# Worked Example: Nanobody Mutations Against a DUF302 Domain Protein

The target is a DUF302 domain-containing protein from Rhodobacterales, and the binder is a nanobody.

Target sequence, numbered sequentially from 1: MVTRESPYSVLVTIDRLSQVVTEAGGRVFARIDHAQGARAVSMDLRPTELLIFGNPQLGTPVMQMSQTVGLDLPLRALAWEDEDGTVYLSHPRAEAIVFIHGIDPESEDVQRINTVVDNLISQALAEE

Starting nanobody sequence, numbered the same way: EVQLVESGGGLVQAGGSLRLSCVASGIDLSSYIFAWYRQPPGNERDWVATIRDDQSQYADSVKGRFTVSRDNAKNTLYLQMNSLEPEDTATYYCWDVDDKIWGQGTLVTVSS

All structures here are modelled, and each effect reported rests on how a structure prediction model rates the interface, not on a laboratory measurement.

1. The first mutant carried Ile33Leu in CDR1 and Thr50Ile in CDR2. Together the mutations are predicted to be harmful, a plain loss, and neither was kept. In the starting design, which served as the template, Ile33 lay against Glu95 and Ala96 of the target, while Thr50 touched the target's Phe99. Leu33 left both of its old neighbors for Phe99. Ile50 kept Phe99 and added Pro105, but the binder's Val97 gave up its own contact with Pro105. The loss may reflect the weaker hold on Glu95 and Ala96, although the pair cannot be separated.

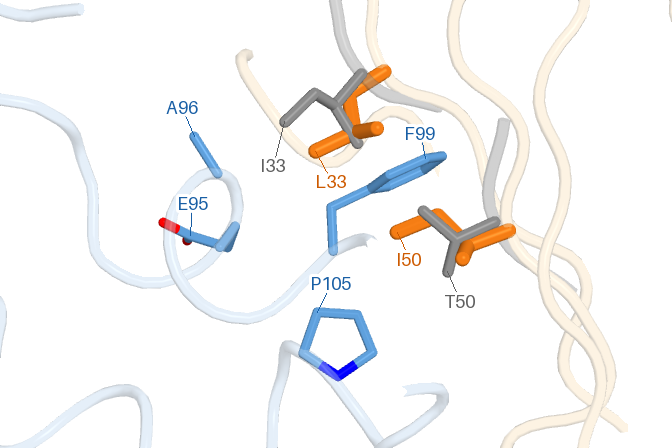
Close-up of Ile33Leu and Thr50Ile, with the old side chains in gray, the new ones in orange and target residues Glu95, Ala96, Phe99 and Pro105 in blue. These views use one predicted model apiece and draw its polar contacts as dashes; the discussion ignores those that don't recur across predictions.

2. Two CDR3 mutations, Trp95Leu and Val97Tyr, were combined next. A large predicted loss followed, and the template stood unchanged. Trp95 had rested on the target's Glu106 and hydrogen-bonded to it; Val97 had nestled against Glu95 and Pro105. The mutant could not be placed on the target with confidence, so its new contacts cannot be read. Leucine has no side-chain group able to form a hydrogen bond, which probably contributed, but the bulkier Tyr97 may have done harm as well.

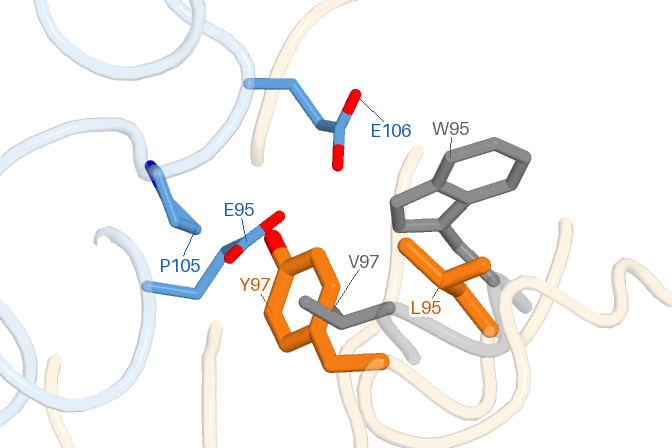
Close-up of Trp95Leu and Val97Tyr, with target residues Glu95, Pro105 and Glu106.

3. Arg52Leu and Ser56Arg, both in CDR2, made up the third mutant. It is predicted to be harmful, again by a plain margin, and the template was retained. Arg52 had lain against the target's Phe99; Leu52 kept that contact and reached Ala96 too. Position 56 only grazed Phe99, whether serine or arginine. Elsewhere, the binder's Lys100 gained a hydrogen bond to the target's Gln111. On paper the contacts improved, so they do not explain the result.

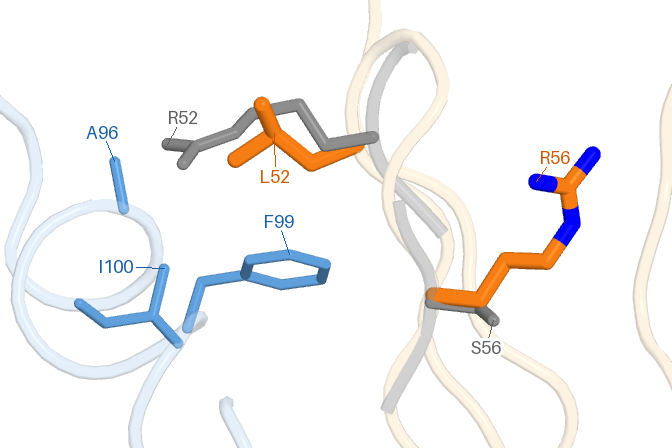
Close-up of Arg52Leu and Ser56Arg, with target residues Ala96, Phe99 and Ile100.

4. Arg52Tyr in CDR2 was then paired with Val97Ile in CDR3. The outcome was a plain predicted loss, and neither mutation went forward. Tyr52 kept Arg52's contact with the target's Phe99 and added Ala96. Ile97 touched the same two target residues as Val97, Glu95 and Pro105. The binder's Asp98 even formed a salt bridge with the target's Arg93. Nothing in these contacts accounts for the loss, a reminder that a longer contact list does not guarantee a better predicted interface.

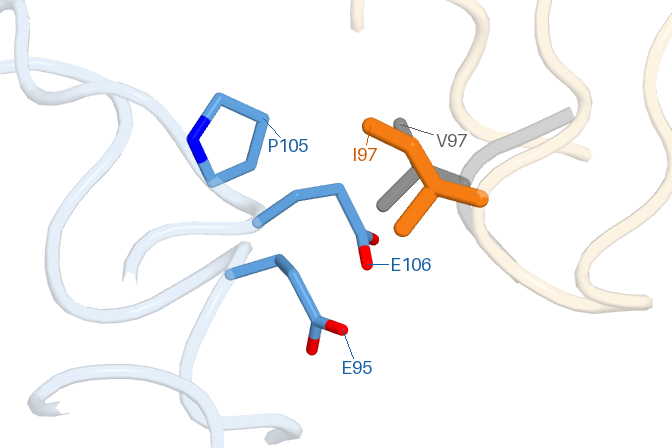
Close-up of Val97Ile, with target residues Glu95, Pro105 and Glu106.

5. Ile33Met in CDR1 was joined by Gln57Lys in CDR2. This pair is predicted to be helpful, a plain gain, and the mutant carrying both became the new template. Met33 kept Ile33's contact with the target's Glu95 and exchanged Ala96 for Phe99. Lys57 held all of Gln57's neighbors, Phe99, Ile100 and Gly102, and its side chain added a hydrogen bond to the backbone of Ile100. That extra polar contact, made without giving up any neighbor, may be part of the gain. The share owed to each mutation remains unknown.

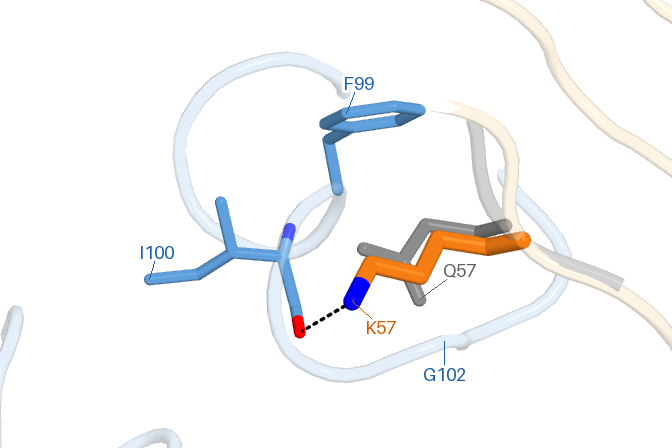
Close-up of Gln57Lys, with target residues Phe99, Ile100 and Gly102.

6. With Met33 and Lys57 in place, Asp54Gly in CDR2 and Lys100Arg in CDR3 were introduced. The two are predicted to be harmless, with no real change, and the template was left as it was. Asp54 had no lasting contact with the target, and neither did Gly54. Arg100 preserved the salt bridges that Lys100 made with the target's Glu95 and Glu106, though it also came close to Arg93, which carries the same positive charge. Keeping the charge that pairs with the two glutamates probably explains why so little changed.

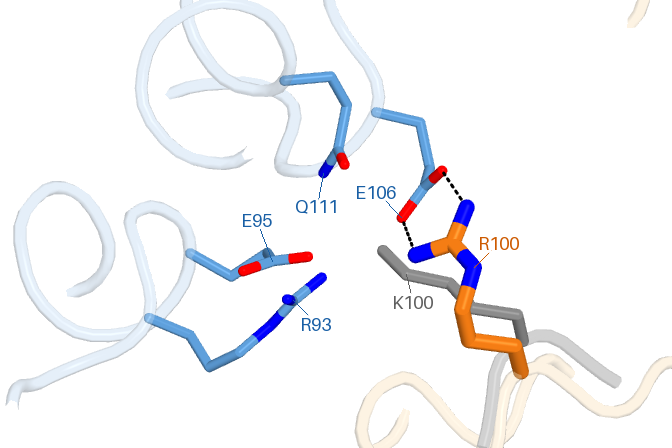
Close-up of Lys100Arg, with target residues Arg93, Glu95, Glu106 and Gln111.

7. The next mutant combined Ile51Pro in CDR2 with Val97Ile in CDR3. A large loss is predicted, and both mutations were dropped. Ile51 had made only a marginal contact with the target's Phe99, whereas Val97 sat against Glu95 and Pro105. No reliable pose emerged for the mutant. Proline restricts the backbone, so it may have disturbed the shape of CDR2. Ile97 had kept its contacts when tried earlier, which makes it the less likely culprit, though not an excluded one.

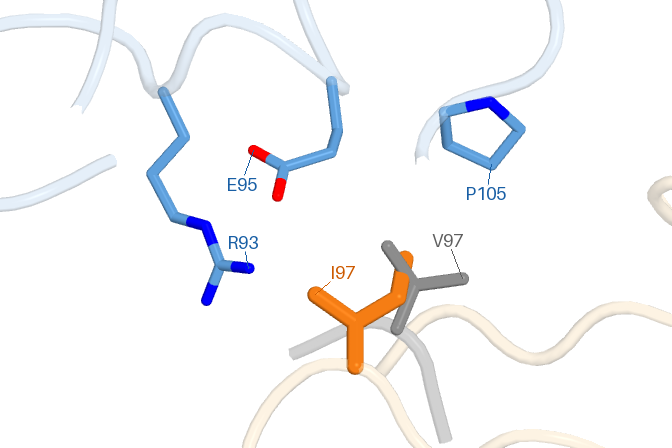
Close-up of Val97Ile, with the mutant laid onto the earlier design's pose and target residues Arg93, Glu95 and Pro105 shown.

8. Ile51Pro returned, this time alongside its CDR2 neighbor Arg52Tyr. Once more the predicted effect was strongly harmful, and the template did not change. Before mutation, Ile51 just reached the target's Phe99 and Arg52 lay against it more fully. The mutant's placement was again too uncertain for its contacts to be trusted. Proline's rigidity is a plausible common cause in the two mutants that contained it, but both had a second mutation.

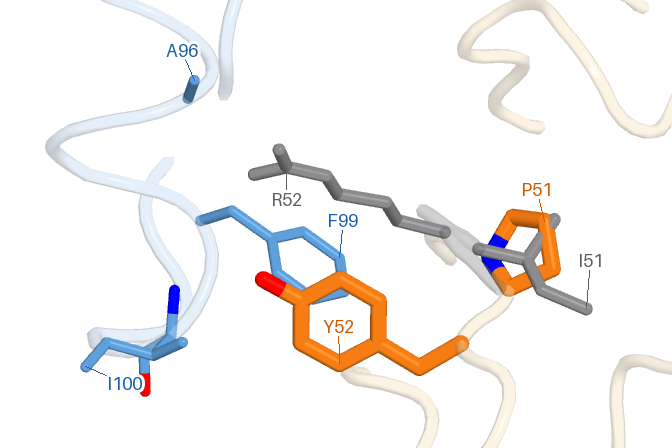
Close-up of Ile51Pro and Arg52Tyr, with the mutant laid onto the earlier design's pose and target residues Ala96, Phe99 and Ile100 shown.

9. Thr50Leu and Arg52Tyr changed two CDR2 residues that both face the target's Phe99. The mutant is predicted to be much worse than the template, which was therefore kept. Thr50 and Arg52 had each touched Phe99; after mutation, the model gave no dependable arrangement of the complex. Leucine is larger than threonine and lacks its hydroxyl group, so it may fit poorly here, but Tyr52 could share the blame.

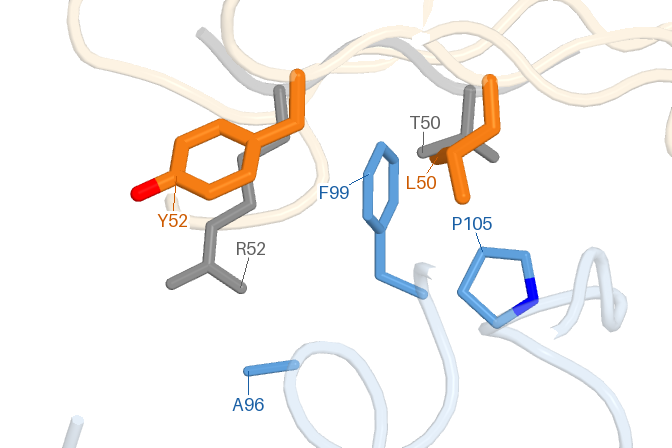
Close-up of Thr50Leu and Arg52Tyr, with target residues Ala96, Phe99 and Pro105.

10. Thr50Ile in CDR2 was tried with Lys100Tyr in CDR3. The prediction was a large loss, and neither mutation was adopted. Thr50 had contacted the target's Phe99, while Lys100 had formed salt bridges with Glu95 and Glu106. The mutant had no trustworthy pose. Tyrosine carries no positive charge with which to replace those salt bridges, a likely source of harm, although Ile50 had also been present in an earlier losing pair.

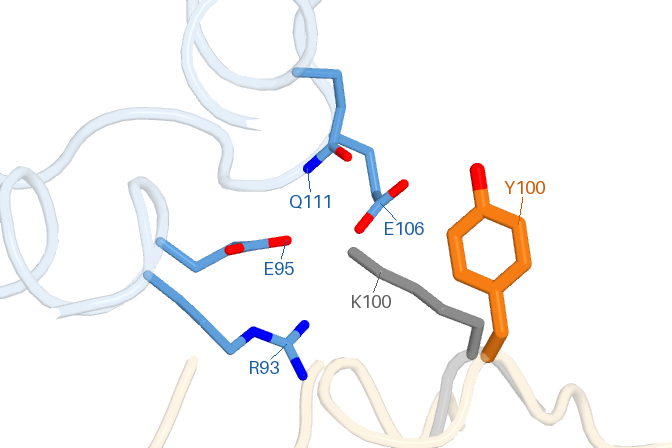
Close-up of Lys100Tyr, with the mutant laid onto the earlier design's pose and target residues Arg93, Glu95, Glu106 and Gln111 shown.

11. Arg52Trp in CDR2 and Asp98Thr in CDR3 formed the next mutant. The combination is predicted to be harmless, about level with the template, and was not carried forward. Trp52 kept Arg52's contact with the target's Phe99 and extended to Ala96. Position 98 had no steady target contact before or after. The broad, nonpolar surface of tryptophan appears to suit these neighbors, yet any benefit was either small or offset by the other mutation.

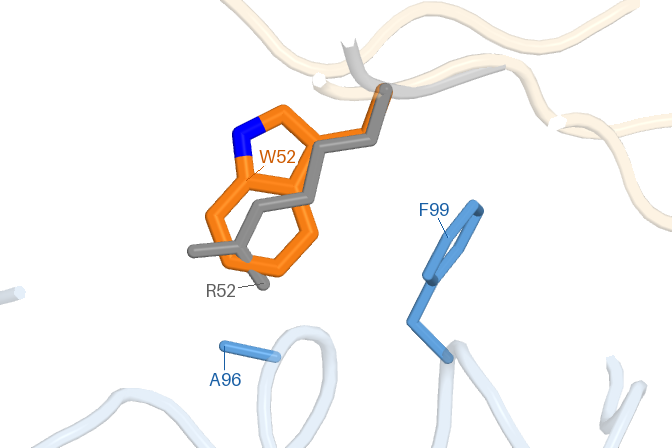
Close-up of Arg52Trp, with target residues Ala96 and Phe99.

12. Another CDR3 pair followed: Trp95His with Val97Tyr. It brought a large predicted loss, leaving the template in place. Trp95 had both covered and hydrogen-bonded the target's Glu106, and Val97 had touched Glu95 and Pro105. Where the mutant's side chains would settle could not be predicted with confidence. Histidine can form hydrogen bonds but is smaller than tryptophan, so lost bulk may matter. Tyr97 was present here and in the earlier Trp95 mutant, so the two positions remain entangled.

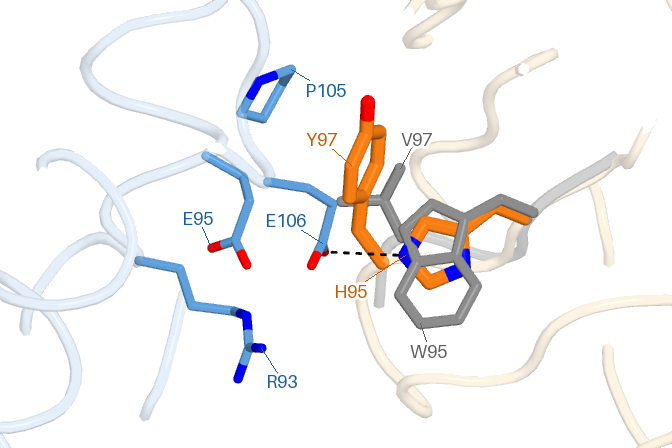
Close-up of Trp95His and Val97Tyr, with target residues Arg93, Glu95, Pro105 and Glu106.

13. Gln55Arg in CDR2 was coupled with Val97Thr in CDR3. These mutations are predicted to be severely harmful, and the template stayed. Arg55 touched the target's Phe99 just as Gln55 had. Thr97 kept Val97's contact with Glu95 but no longer met Pro105. Exchanging a nonpolar side chain for a more polar one beside proline may account for some of the loss, though Arg55 cannot be cleared.

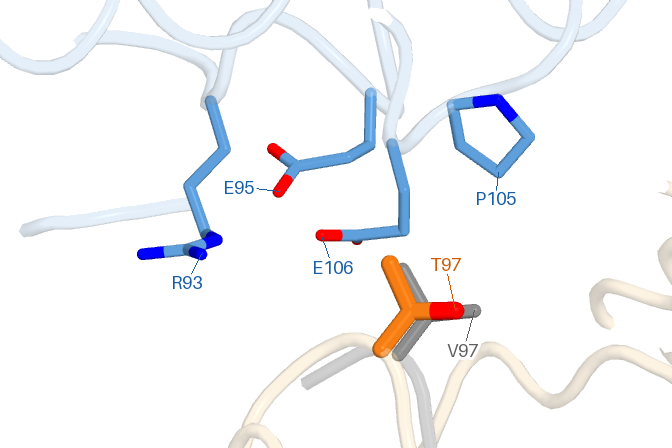
Close-up of Val97Thr, with target residues Arg93, Glu95, Pro105 and Glu106.

14. Lys57Tyr in CDR2 and Asp98Phe in CDR3 came together in the following mutant. No meaningful change is predicted, so the pair counts as harmless and Lys57 and Asp98 were retained. Tyr57 still lay against the target's Phe99, Ile100 and Gly102 but gave up the hydrogen bond to the backbone of Ile100. Phe98 acquired a contact with Arg93. The aromatic surface of Tyr57 may partly make up for the missing hydrogen bond.

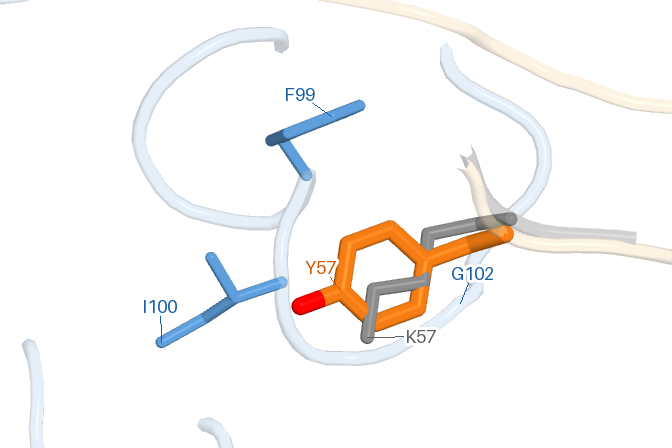
Close-up of Lys57Tyr, with target residues Phe99, Ile100 and Gly102.

15. Lys57Tyr was then tested beside Ser56Arg, also in CDR2. This version is predicted to be harmful, a plain loss, and the template was kept. Tyr57 behaved as before, holding its three target neighbors without the hydrogen bond to Ile100. Ser56 had only skimmed the target's Phe99, and Arg56 found no steady partner at all. Because Tyr57 had been tolerated with Phe98, Arg56 is a reasonable suspect, but Phe98 might have masked a cost of Tyr57.

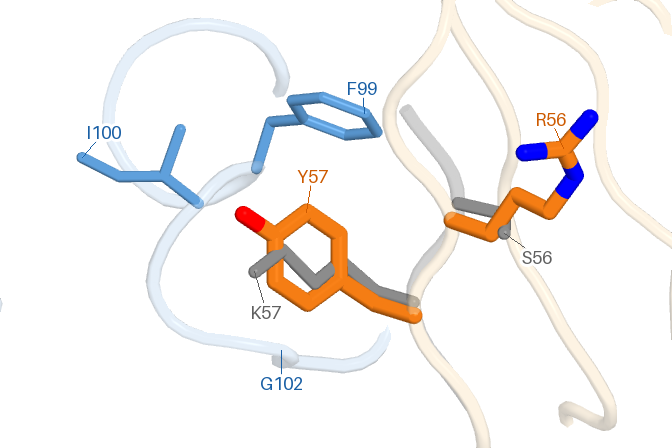
Close-up of Ser56Arg and Lys57Tyr, with target residues Phe99, Ile100 and Gly102.

16. Phe34Leu in CDR1 was combined with Arg52Trp in CDR2. The mutant is predicted to be helpful, a plain gain over the template, and both mutations were accepted. Neither Phe34 nor Leu34 had a steady contact with the target. Trp52 again kept Phe99 and added Ala96, offering a large aromatic surface to nonpolar neighbors. That may help, but Arg52Trp had been merely harmless beside Asp98Thr, so the gain cannot be credited to either mutation alone.

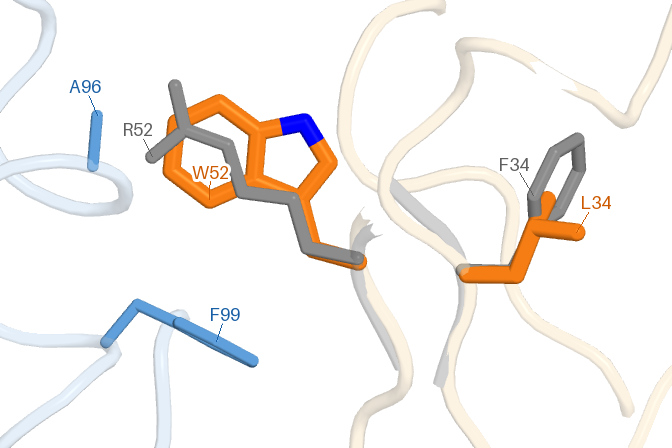
Close-up of Phe34Leu and Arg52Trp, with target residues Ala96 and Phe99.

The last mutant was the best overall. It carries Ile33Met, Phe34Leu, Arg52Trp and Gln57Lys, and is predicted to be a large improvement on the starting design, with a confidently modelled interface.

Final nanobody sequence: EVQLVESGGGLVQAGGSLRLSCVASGIDLSSYMLAWYRQPPGNERDWVATIWDDQSKYADSVKGRFTVSRDNAKNTLYLQMNSLEPEDTATYYCWDVDDKIWGQGTLVTVSS

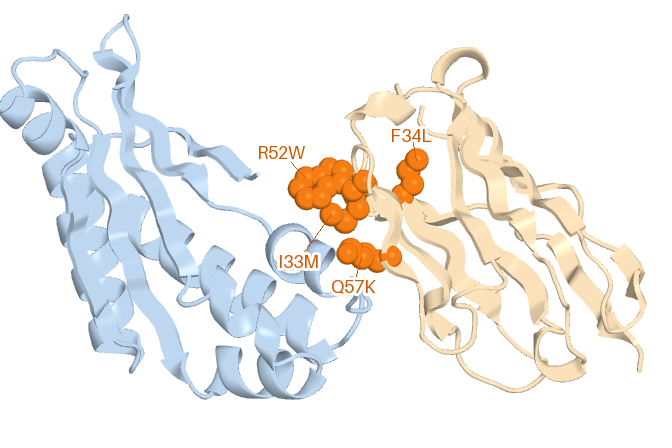
The whole final complex, with the target in pale blue, the binder in pale orange and the side chains that differ from the start shown as orange spheres.

**What this target wants from a binder**

The predictions favor a binder that covers the target's nonpolar patch around Ala96, Phe99 and Ile100 while meeting the acidic Glu95 and Glu106 with matching chemistry. At position 52, tryptophan is the favored choice, though its gain came with Phe34Leu; leucine and tyrosine appeared only in losing pairs. Position 33 favored methionine over leucine, and position 57 favored a side chain that spans Phe99, Ile100 and Gly102. Lysine did so with an added hydrogen bond, while tyrosine gave mixed results. Threonine is best left at position 50, since isoleucine and leucine featured only in losses.

In CDR3, position 100 calls for a positive charge: arginine was tolerated, whereas tyrosine accompanied a large loss. Trp95 and Val97 are also best kept, although their replacements were never tested alone. Tyr37, which hydrogen-bonds to Asp104 and to the backbone of Glu106, and Trp47, which covers Gly102 through Pro105, were never mutated; their contacts argue for keeping them. The predictions advise against proline at position 51 and give no support for arginine at position 56, with the caution that every one of these mutations was tested in company.